# Editing a nanobody against the C-terminal domain of CapF

The surface this nanobody covers is a patchwork: a stretch of beta strands with hydrophobic and aromatic side chains, a glycine-rich loop beside it, and a short helix leading into an acidic tail. It belongs to the C-terminal domain-containing form of the capsular polysaccharide assembling protein CapF found in Bacteroidota. All structures and changes in binding described here come from computer prediction, with nothing measured in the lab.

Target sequence: MKITPLDSFSRDDRGYISEYTHERTGQHLIVFSKAGAVRGGHYHKGLSPSKDPEITILLSGTCTFTWRLAGELDSQSAQVVAPARVEVPPGVWHALYADTDTSFIEMNSLDEHVADTFYEE

Starting nanobody: QVQLVQSGGGLVQAGGSLRLSCAASVRISSLLLMGWYRQAPGKQRELVADIYFTGNKEYADSGKGRFTISRDNAKNTVYLQMNRLKPEDTAVYYCHASRDDYIYPDAWGQGTQVTVSS

Modelled complex:
Amino acid sequence: MKITPLDSFSRDDRGYISEYTHERTGQHLIVFSKAGAVRGGHYHKGLSPSKDPEITILLSGTCTFTWRLAGELDSQSAQVVAPARVEVPPGVWHALYADTDTSFIEMNSLDEHVADTFYEE
Amino acid sequence: QVQLVQSGGGLVQAGGSLRLSCAASVRISSLLLMGWYRQAPGKQRELVADIYFTGNKEYADSGKGRFTISRDNAKNTVYLQMNRLKPEDTAVYYCHASRDDYIYPDAWGQGTQVTVSS
Repeated sequence: MKITPLDSFSRDDRGYISEYTHERTGQHLIVFSKAGAVRGGHYHKGLSPSKDPEITILLSGTCTFTWRLAGELDSQSAQVVAPARVEVPPGVWHALYADTDTSFIEMNSLDEHVADTFYEE
Repeated sequence: QVQLVQSGGGLVQAGGSLRLSCAASVRISSLLLMGWYRQAPGKQRELVADIYFTGNKEYADSGKGRFTISRDNAKNTVYLQMNRLKPEDTAVYYCHASRDDYIYPDAWGQGTQVTVSS
């Protein structure tokens, strides 16, 4: 799992402006989560190209990602502060806790997500 | 689907203790949260306690200081320890779990009666 802060070329009292790489065409998910919300709790197998890796752009807020290889017991956690890019490889179980209100884009359609979502036994 | 099987409950005198158990059909470390609700006759179902995948716990005011939620990942089981029970705690207690809010609704246990007598 790779977390990359996005450099802001503009940051002031109004907020920030940052760029992210547009790598995928088609539909993307826009997800808003209130502080305290939990999401994920799954992994992907890379059956959809958009899940090898899954790419998430955290637009606003702060969240805590927890991840592990699917089937393993040991987890890692990191706090992610917007703006940031998060890459999740296939076979990685992951979950998100919203520390604040958060918004993110996930570079896949809902159909692609549902078709390539799996749970630990 | 996640299946939840509850055990524990029953009749107890005021001031007594009970421990409710809820076994999941999947590893509970893979769930976003598990917890307990209760419903007394003629009242709405209300939260009692939750435990999140982070290990963080949340308690409703009615049981705070008397109730403890815990989990045993090896047994795929979540517990509610209820101490210093009051007649007001009489209700049907339901285990619940959330796996993924995109695809699945929350799972619910069958319910267990807790009756606290004076």

Residues are numbered sequentially along each chain, with no antibody numbering scheme. All three of the nanobody's binding loops, CDR1, CDR2 and CDR3, touch the target. Each variant is made from the best design so far and compared with it.

1. With Asp101Trp, in CDR3, predicted affinity falls. The aspartate forms a salt bridge with the target's Arg39, and with tryptophan the nanobody has no reliable modelled position. Trading that charge pair for a bulky neutral ring is a likely cause. The starting design stays.

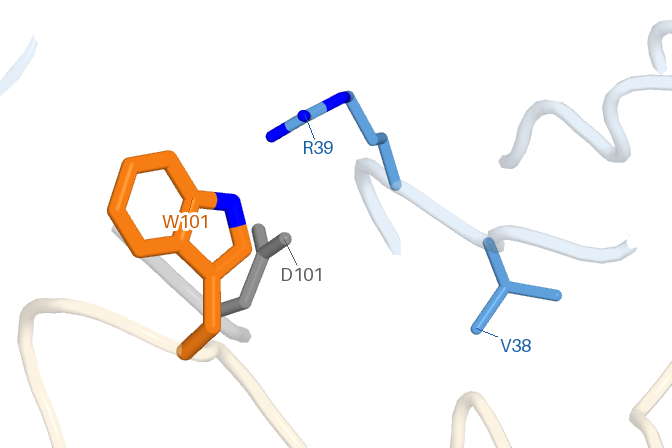
Asp101Trp, with the old side chain in gray, the new one in orange and the target's Val38 and Arg39 in blue. Throughout, dashed lines are the polar contacts of just the one model drawn; the discussion ignores those that don't recur across predictions.

2. Arg27Lys + Asp100Ile comes out behind in the prediction. In CDR1, Arg27 rests against the target's Gly71 and pairs with its Glu120, while Asp100 in CDR3 hydrogen bonds to the target's His42 and Tyr119. Lysine keeps the charge with less reach, and isoleucine's side chain cannot hydrogen bond. The variant's placement is uncertain, and either edit could be responsible.

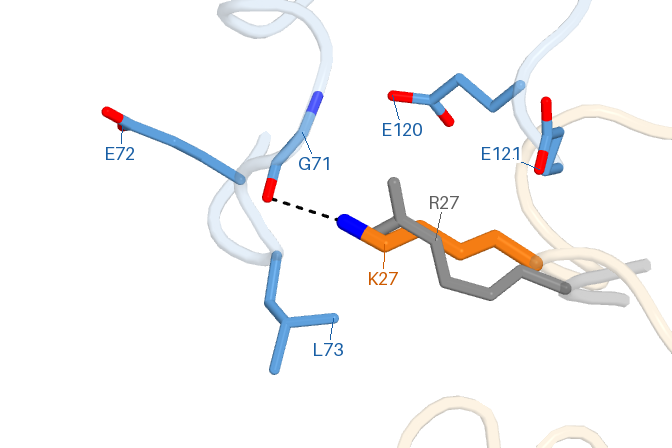
Arg27Lys near the target's Gly71, Glu72, Leu73 and Glu120.

3. Tyr102Asp makes the modelled interaction stronger. This CDR3 tyrosine leans on His113 in the target's helix, whereas the aspartate hydrogen bonds to it. Next door, the binder's Asp101 gains a hydrogen bond to the backbone of the target's Gly40. A polar link to the histidine seems to suit this spot better than ring packing alone. The edit is carried forward.

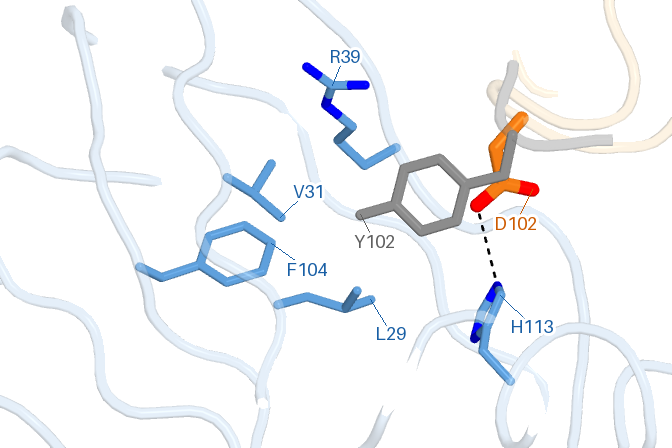
Tyr102Asp with the target's Arg39, Phe104 and His113.

4. Ser30Thr is expected to be a much weaker binder. The CDR1 serine sits against the target's Glu120, and with threonine the complex can no longer be modelled with confidence. Threonine keeps the hydroxyl and adds only a methyl group, which suggests little room for a branch so close to the backbone.

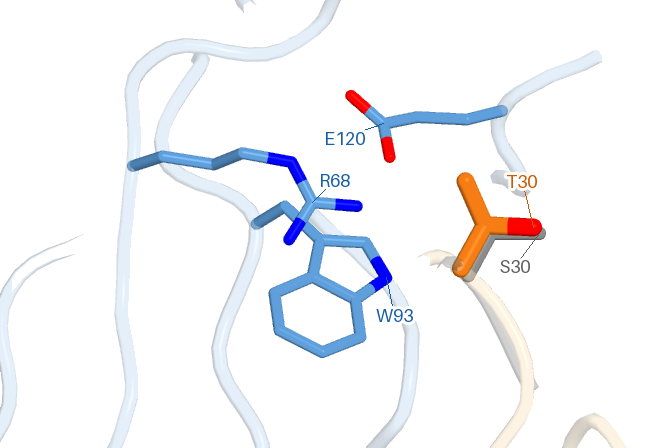
Ser30Thr near the target's Arg68, Trp93 and Glu120.

5. For Phe53Leu + Asp106Glu, predicted affinity falls steeply. Phe53 in CDR2 lies across the target's Val38, Thr66, Ala95, Leu96 and Tyr97, while Asp106 in CDR3 makes no lasting contact. No dependable arrangement emerges for the variant. Losing the ring is the more obvious suspect, though this pair alone cannot show it.

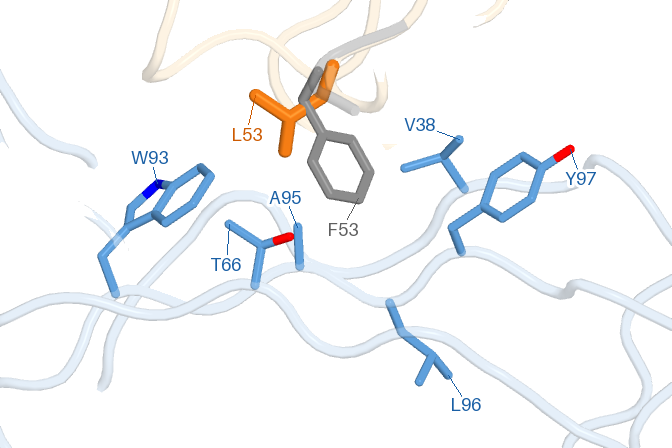
Phe53Leu among the target's Val38, Thr66, Ala95, Leu96 and Tyr97.

6. Ile103Thr leaves predicted affinity about the same. The CDR3 isoleucine packs against the target's Val114 and Thr117, whereas the smaller, more polar threonine only grazes the target's Tyr119. The binder's Tyr52 also loses touch with the target's Tyr97. These contacts apparently contribute little, but with nothing gained, the best design so far keeps isoleucine.

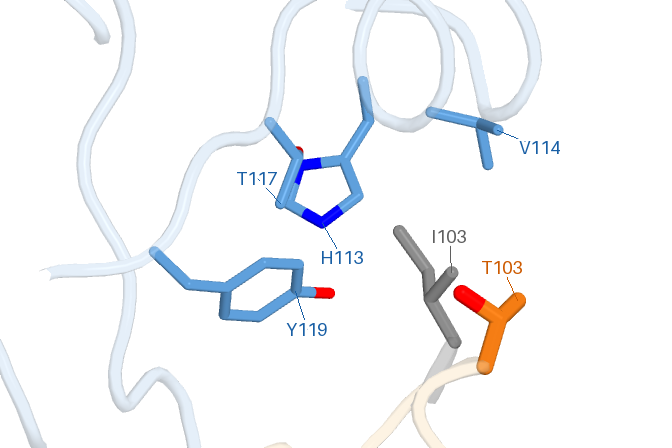
Ile103Thr beside the target's Val114, Thr117 and Tyr119.

7. Phe53Trp comes out far behind in the prediction. Phenylalanine fits the target's strand surface around Val38 and Ala95, but the tryptophan variant finds no convincing position. Being aromatic is evidently not enough, and the larger double ring may be too much for the site.

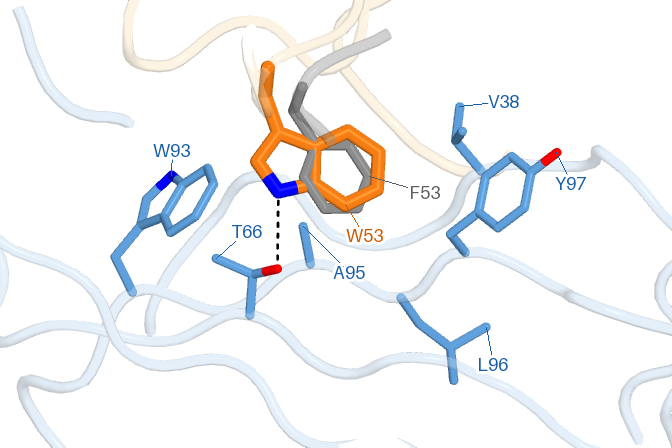
Phe53Trp with the target's Val38, Trp93, Ala95 and Tyr97.

8. With Ser30Ile, the modelled interaction gets much weaker. A greasy side chain replaces the serine beside the target's charged Glu120, and the docking becomes uncertain. Isoleucine branches at the same carbon as threonine, so both results point to a cramped position.

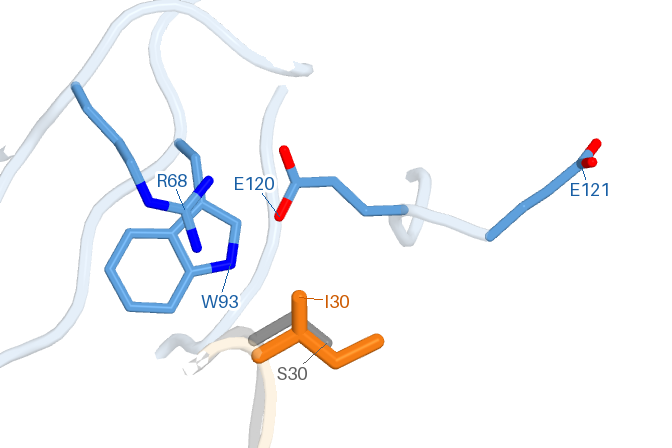
Ser30Ile near the target's Arg68, Glu120 and Glu121.

9. Arg99Asn sharply lowers predicted affinity. This CDR3 arginine lies against the target's Tyr119 and hydrogen bonds to the backbone of its Glu120. The variant yields no trustworthy model of the complex. Asparagine can also donate hydrogen bonds, but it probably lacks the reach, and it brings no positive charge to the target's acidic tail.

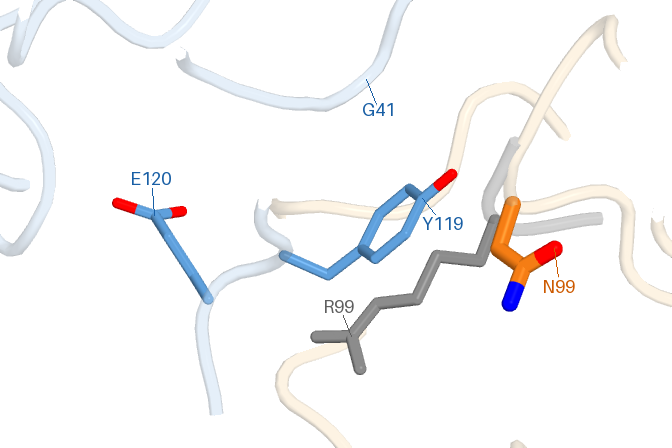
Arg99Asn beside the target's Gly41, Tyr119 and Glu120.

10. Arg99Trp + Asp101Glu is expected to be a far weaker binder. Tryptophan removes the arginine that meets the target's tail. Glutamate keeps the charge of Asp101 but adds a carbon, which could upset its links to the target's Arg39 and Gly40. The new contacts cannot be reliably modelled, and the two effects cannot be separated.

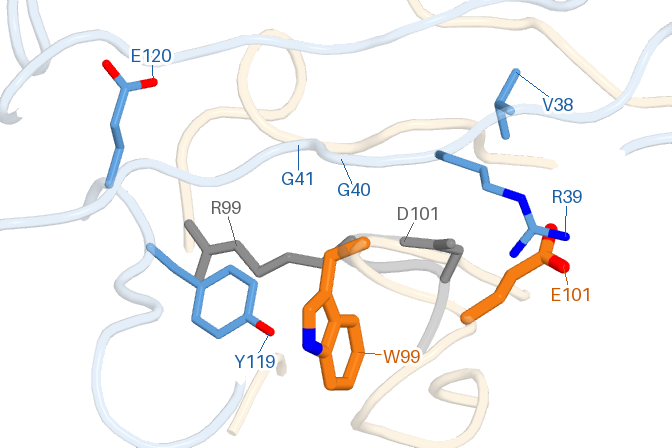
Arg99Trp + Asp101Glu with the target's Arg39, Gly40, Tyr119 and Glu120.

11. With Tyr52Thr, predicted affinity rises sharply. This CDR2 position touches the target's Val38 and Tyr97 both before and after the edit, so the visible changes lie elsewhere. The binder's Asn56 now reaches the target's Tyr97, and its Ser30 goes from simply touching the target's Glu120 to hydrogen bonding with it. Its Asp100 loses the hydrogen bond to the target's His42. The smaller residue may let CDR2 settle more snugly, although the contacts only partly explain so large a gain. This variant becomes the best design so far.

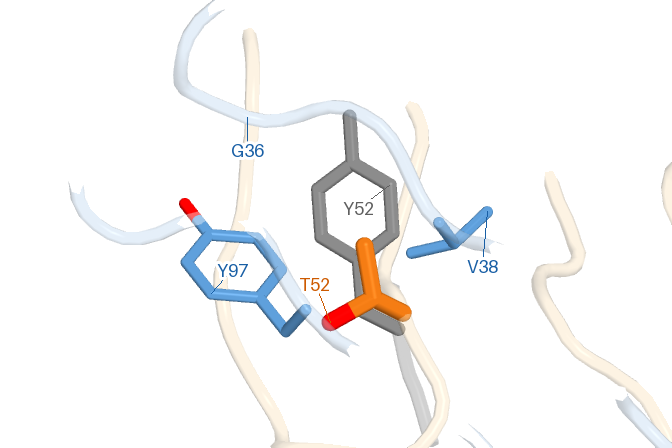
Tyr52Thr next to the target's Gly36, Val38 and Tyr97.

12. Phe53Ser makes the modelled interaction much weaker. The phenyl ring covers a largely hydrophobic part of the target, from Val38 across to Tyr97, and without it the nanobody's position is in doubt. A small polar serine would probably leave most of that surface bare.

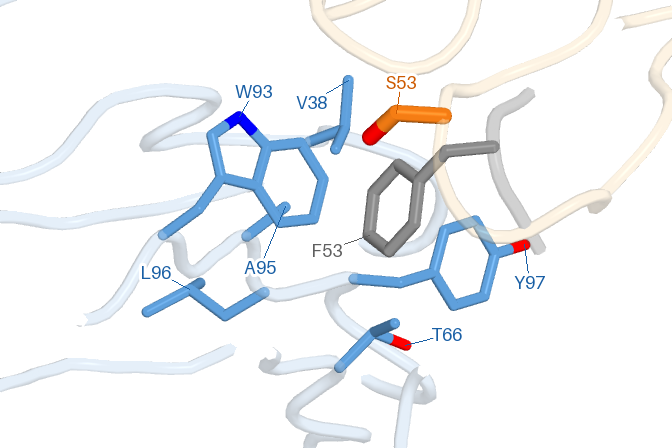
Phe53Ser over the target's Val38, Thr66, Ala95 and Tyr97.

13. Asn56Leu comes out well behind in the prediction. Both asparagine and leucine at this CDR2 position rest on the target's Tyr97. The binder's Thr52 loses its own contact with that ring, while its Asp100 regains the bond to the target's His42. Leucine may disturb how the loop sits, but these small shifts do not account for such a large drop.

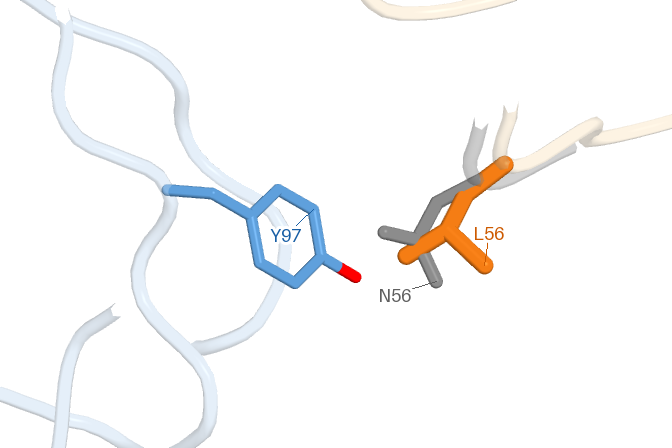
Asn56Leu against the target's Tyr97.

14. Under Leu32Arg + Asn56Leu, predicted affinity falls a long way. Leu32 in CDR1 lies along the target's Val38, Arg39, Gly40 and Gly41, and the variant has no clear docking position. A new arginine there could be repelled by the target's Arg39. However, Asn56Leu is already very costly alone, so this says little about the arginine itself.

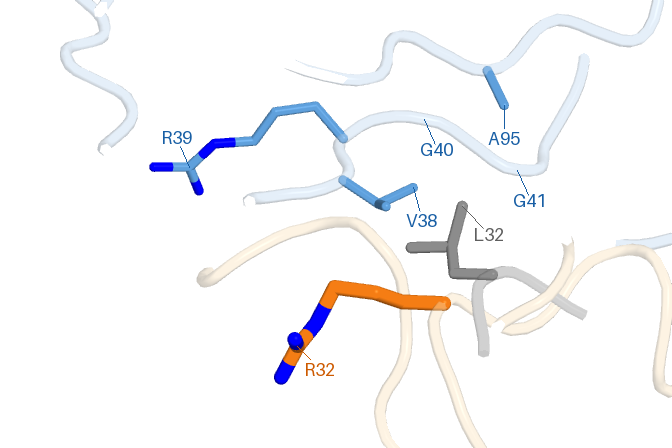
Leu32Arg along the target's Val38, Arg39, Gly40 and Gly41.

15. Asp100Leu is expected to be a much weaker binder. In the best design so far, the aspartate both touches and hydrogen bonds to the target's Tyr119. Leucine has a similar shape without the charge or the oxygens, and the predicted complex becomes unreliable. The polar end of the side chain seems to be what matters.

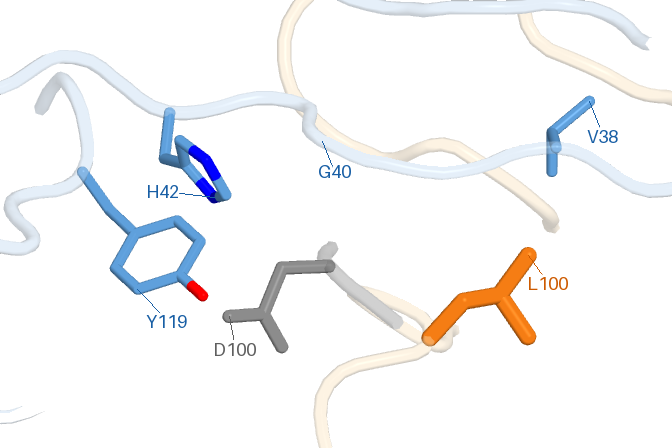
Asp100Leu near the target's Gly40, His42 and Tyr119.

16. Asp100Tyr also sends predicted affinity far down. Tyrosine could in principle hydrogen bond or stack with the target's Tyr119, yet no settled arrangement appears. Its hydroxyl sits much farther from the backbone than the oxygens of aspartate. Together with the leucine and isoleucine variants, this suggests a need for a short, negatively charged side chain.

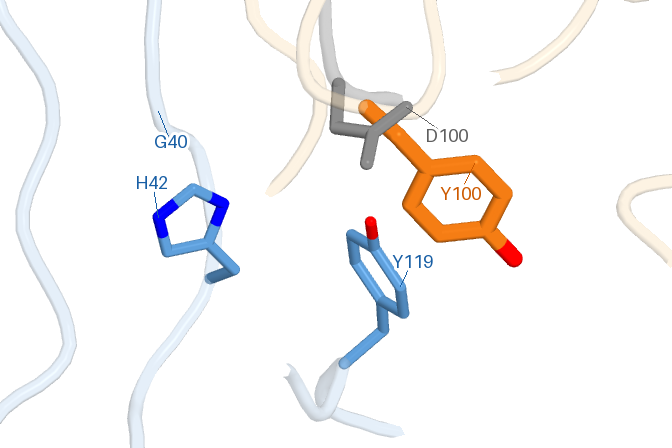
Asp100Tyr with the target's Gly40, His42 and Tyr119.

17. With Leu32Ala, the modelled interaction weakens greatly. Leucine covers the target from Val38 to Gly41, where the glycines leave the backbone open to close packing. The alanine variant cannot be placed with any certainty, plausibly because a lone methyl group leaves a gap.

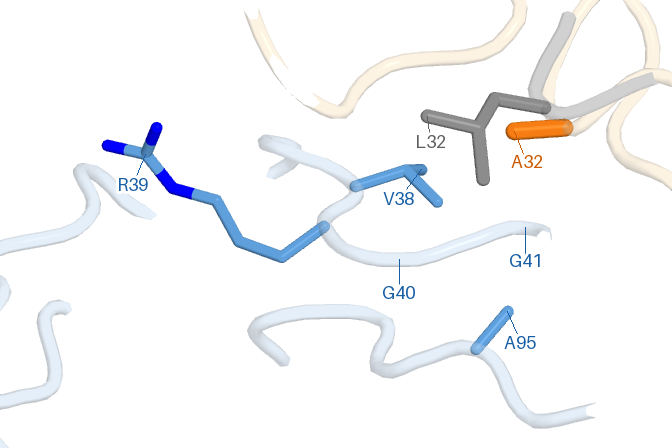
Leu32Ala beside the target's Val38, Arg39, Gly40 and Gly41.

18. Phe53Leu, this time alone, comes out far behind in the prediction. Leucine is hydrophobic but lacks the flat face that phenylalanine lays on the target's Val38, Ala95 and their neighbors, and the binding geometry is again unresolved. This edit could therefore explain variant 5 by itself. With tryptophan and serine also far behind, the site appears to select for size and shape.

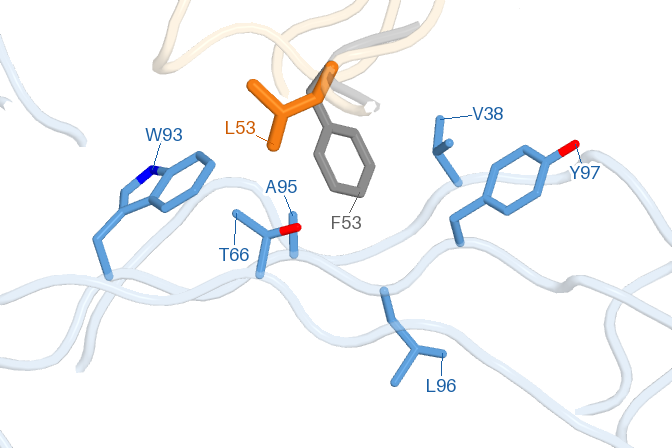
Phe53Leu with the target's Val38, Ala95, Leu96 and Tyr97.

19. Asp102Arg + Tyr104Asp raises predicted affinity. Arg102 keeps the hydrogen bond to the target's His113, packs against that ring and adds a salt bridge to the target's Glu106, despite coming near the like charge of its Lys51. Asp104 touches the target's Tyr119, as the tyrosine did. Elsewhere in CDR3, Asp100 recovers its bond to the target's His42 and Ile103 gains contact with the target's His113, while Arg99 loses its bond to the backbone of the target's Glu120. The new salt bridge is an appealing explanation, but neither edit is tested alone. Both are kept.

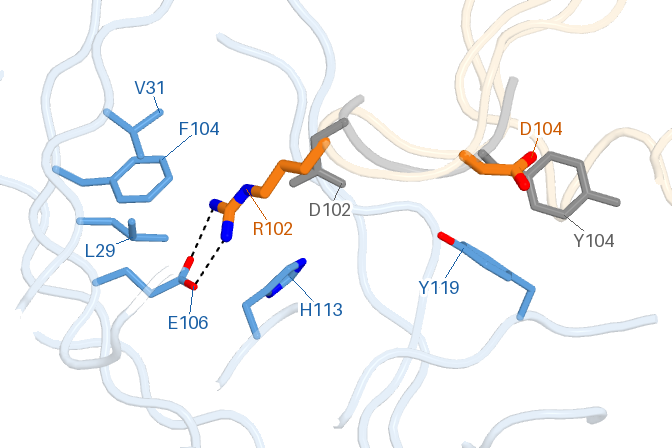
Asp102Arg + Tyr104Asp with the target's Glu106, His113 and Tyr119.

Variant 19 is the best design overall. It differs from the start by Tyr52Thr + Tyr102Arg + Tyr104Asp, has a confidently modelled interface and is expected to be a much stronger binder.

Final nanobody: QVQLVQSGGGLVQAGGSLRLSCAASVRISSLLLMGWYRQAPGKQRELVADITFTGNKEYADSGKGRFTISRDNAKNTVYLQMNRLKPEDTAVYYCHASRDDRIDPDAWGQGTQVTVSS

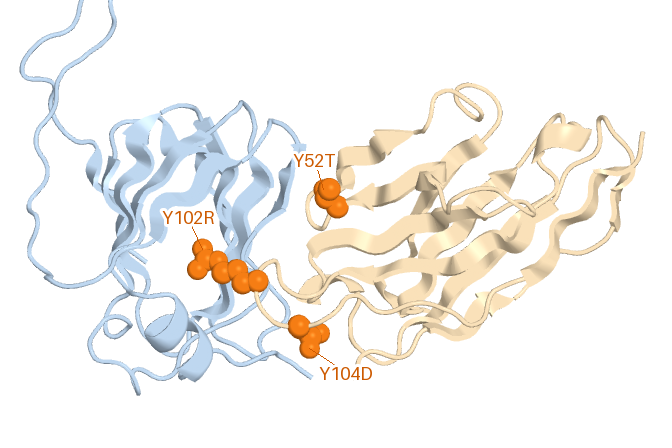
The final complex, with the target in pale blue, the binder in pale orange and the side chains that differ from the start as orange spheres.

On this target, the predictions favor closely fitted hydrophobic side chains over the strands and the glycine-rich loop. The binder's Phe53 suits the patch around the target's Val38, Ala95 and Tyr97, and its Leu32 suits the stretch from Val38 to Gly41. Nearby, they prefer a compact threonine to tyrosine at binder position 52, and asparagine to leucine at 56.

Around this core, they favor polar side chains of the right length. The binder's Asp100 meets the target's His42 and Tyr119, its Asp101 pairs with the target's Arg39, and its Arg99 and small Ser30 face the target's Tyr119 and Glu120, respectively. At binder position 102, both favored designs hydrogen bond to the target's His113, using opposite charges, and arginine, tested only alongside Asp104, also reaches the target's Glu106. Position 103 looks more forgiving. The changes to avoid, by these predictions, are resizing Phe53, shrinking Leu32, branching at position 30, shortening Arg99, and replacing Asp100 or Asp101 with hydrophobic or aromatic residues.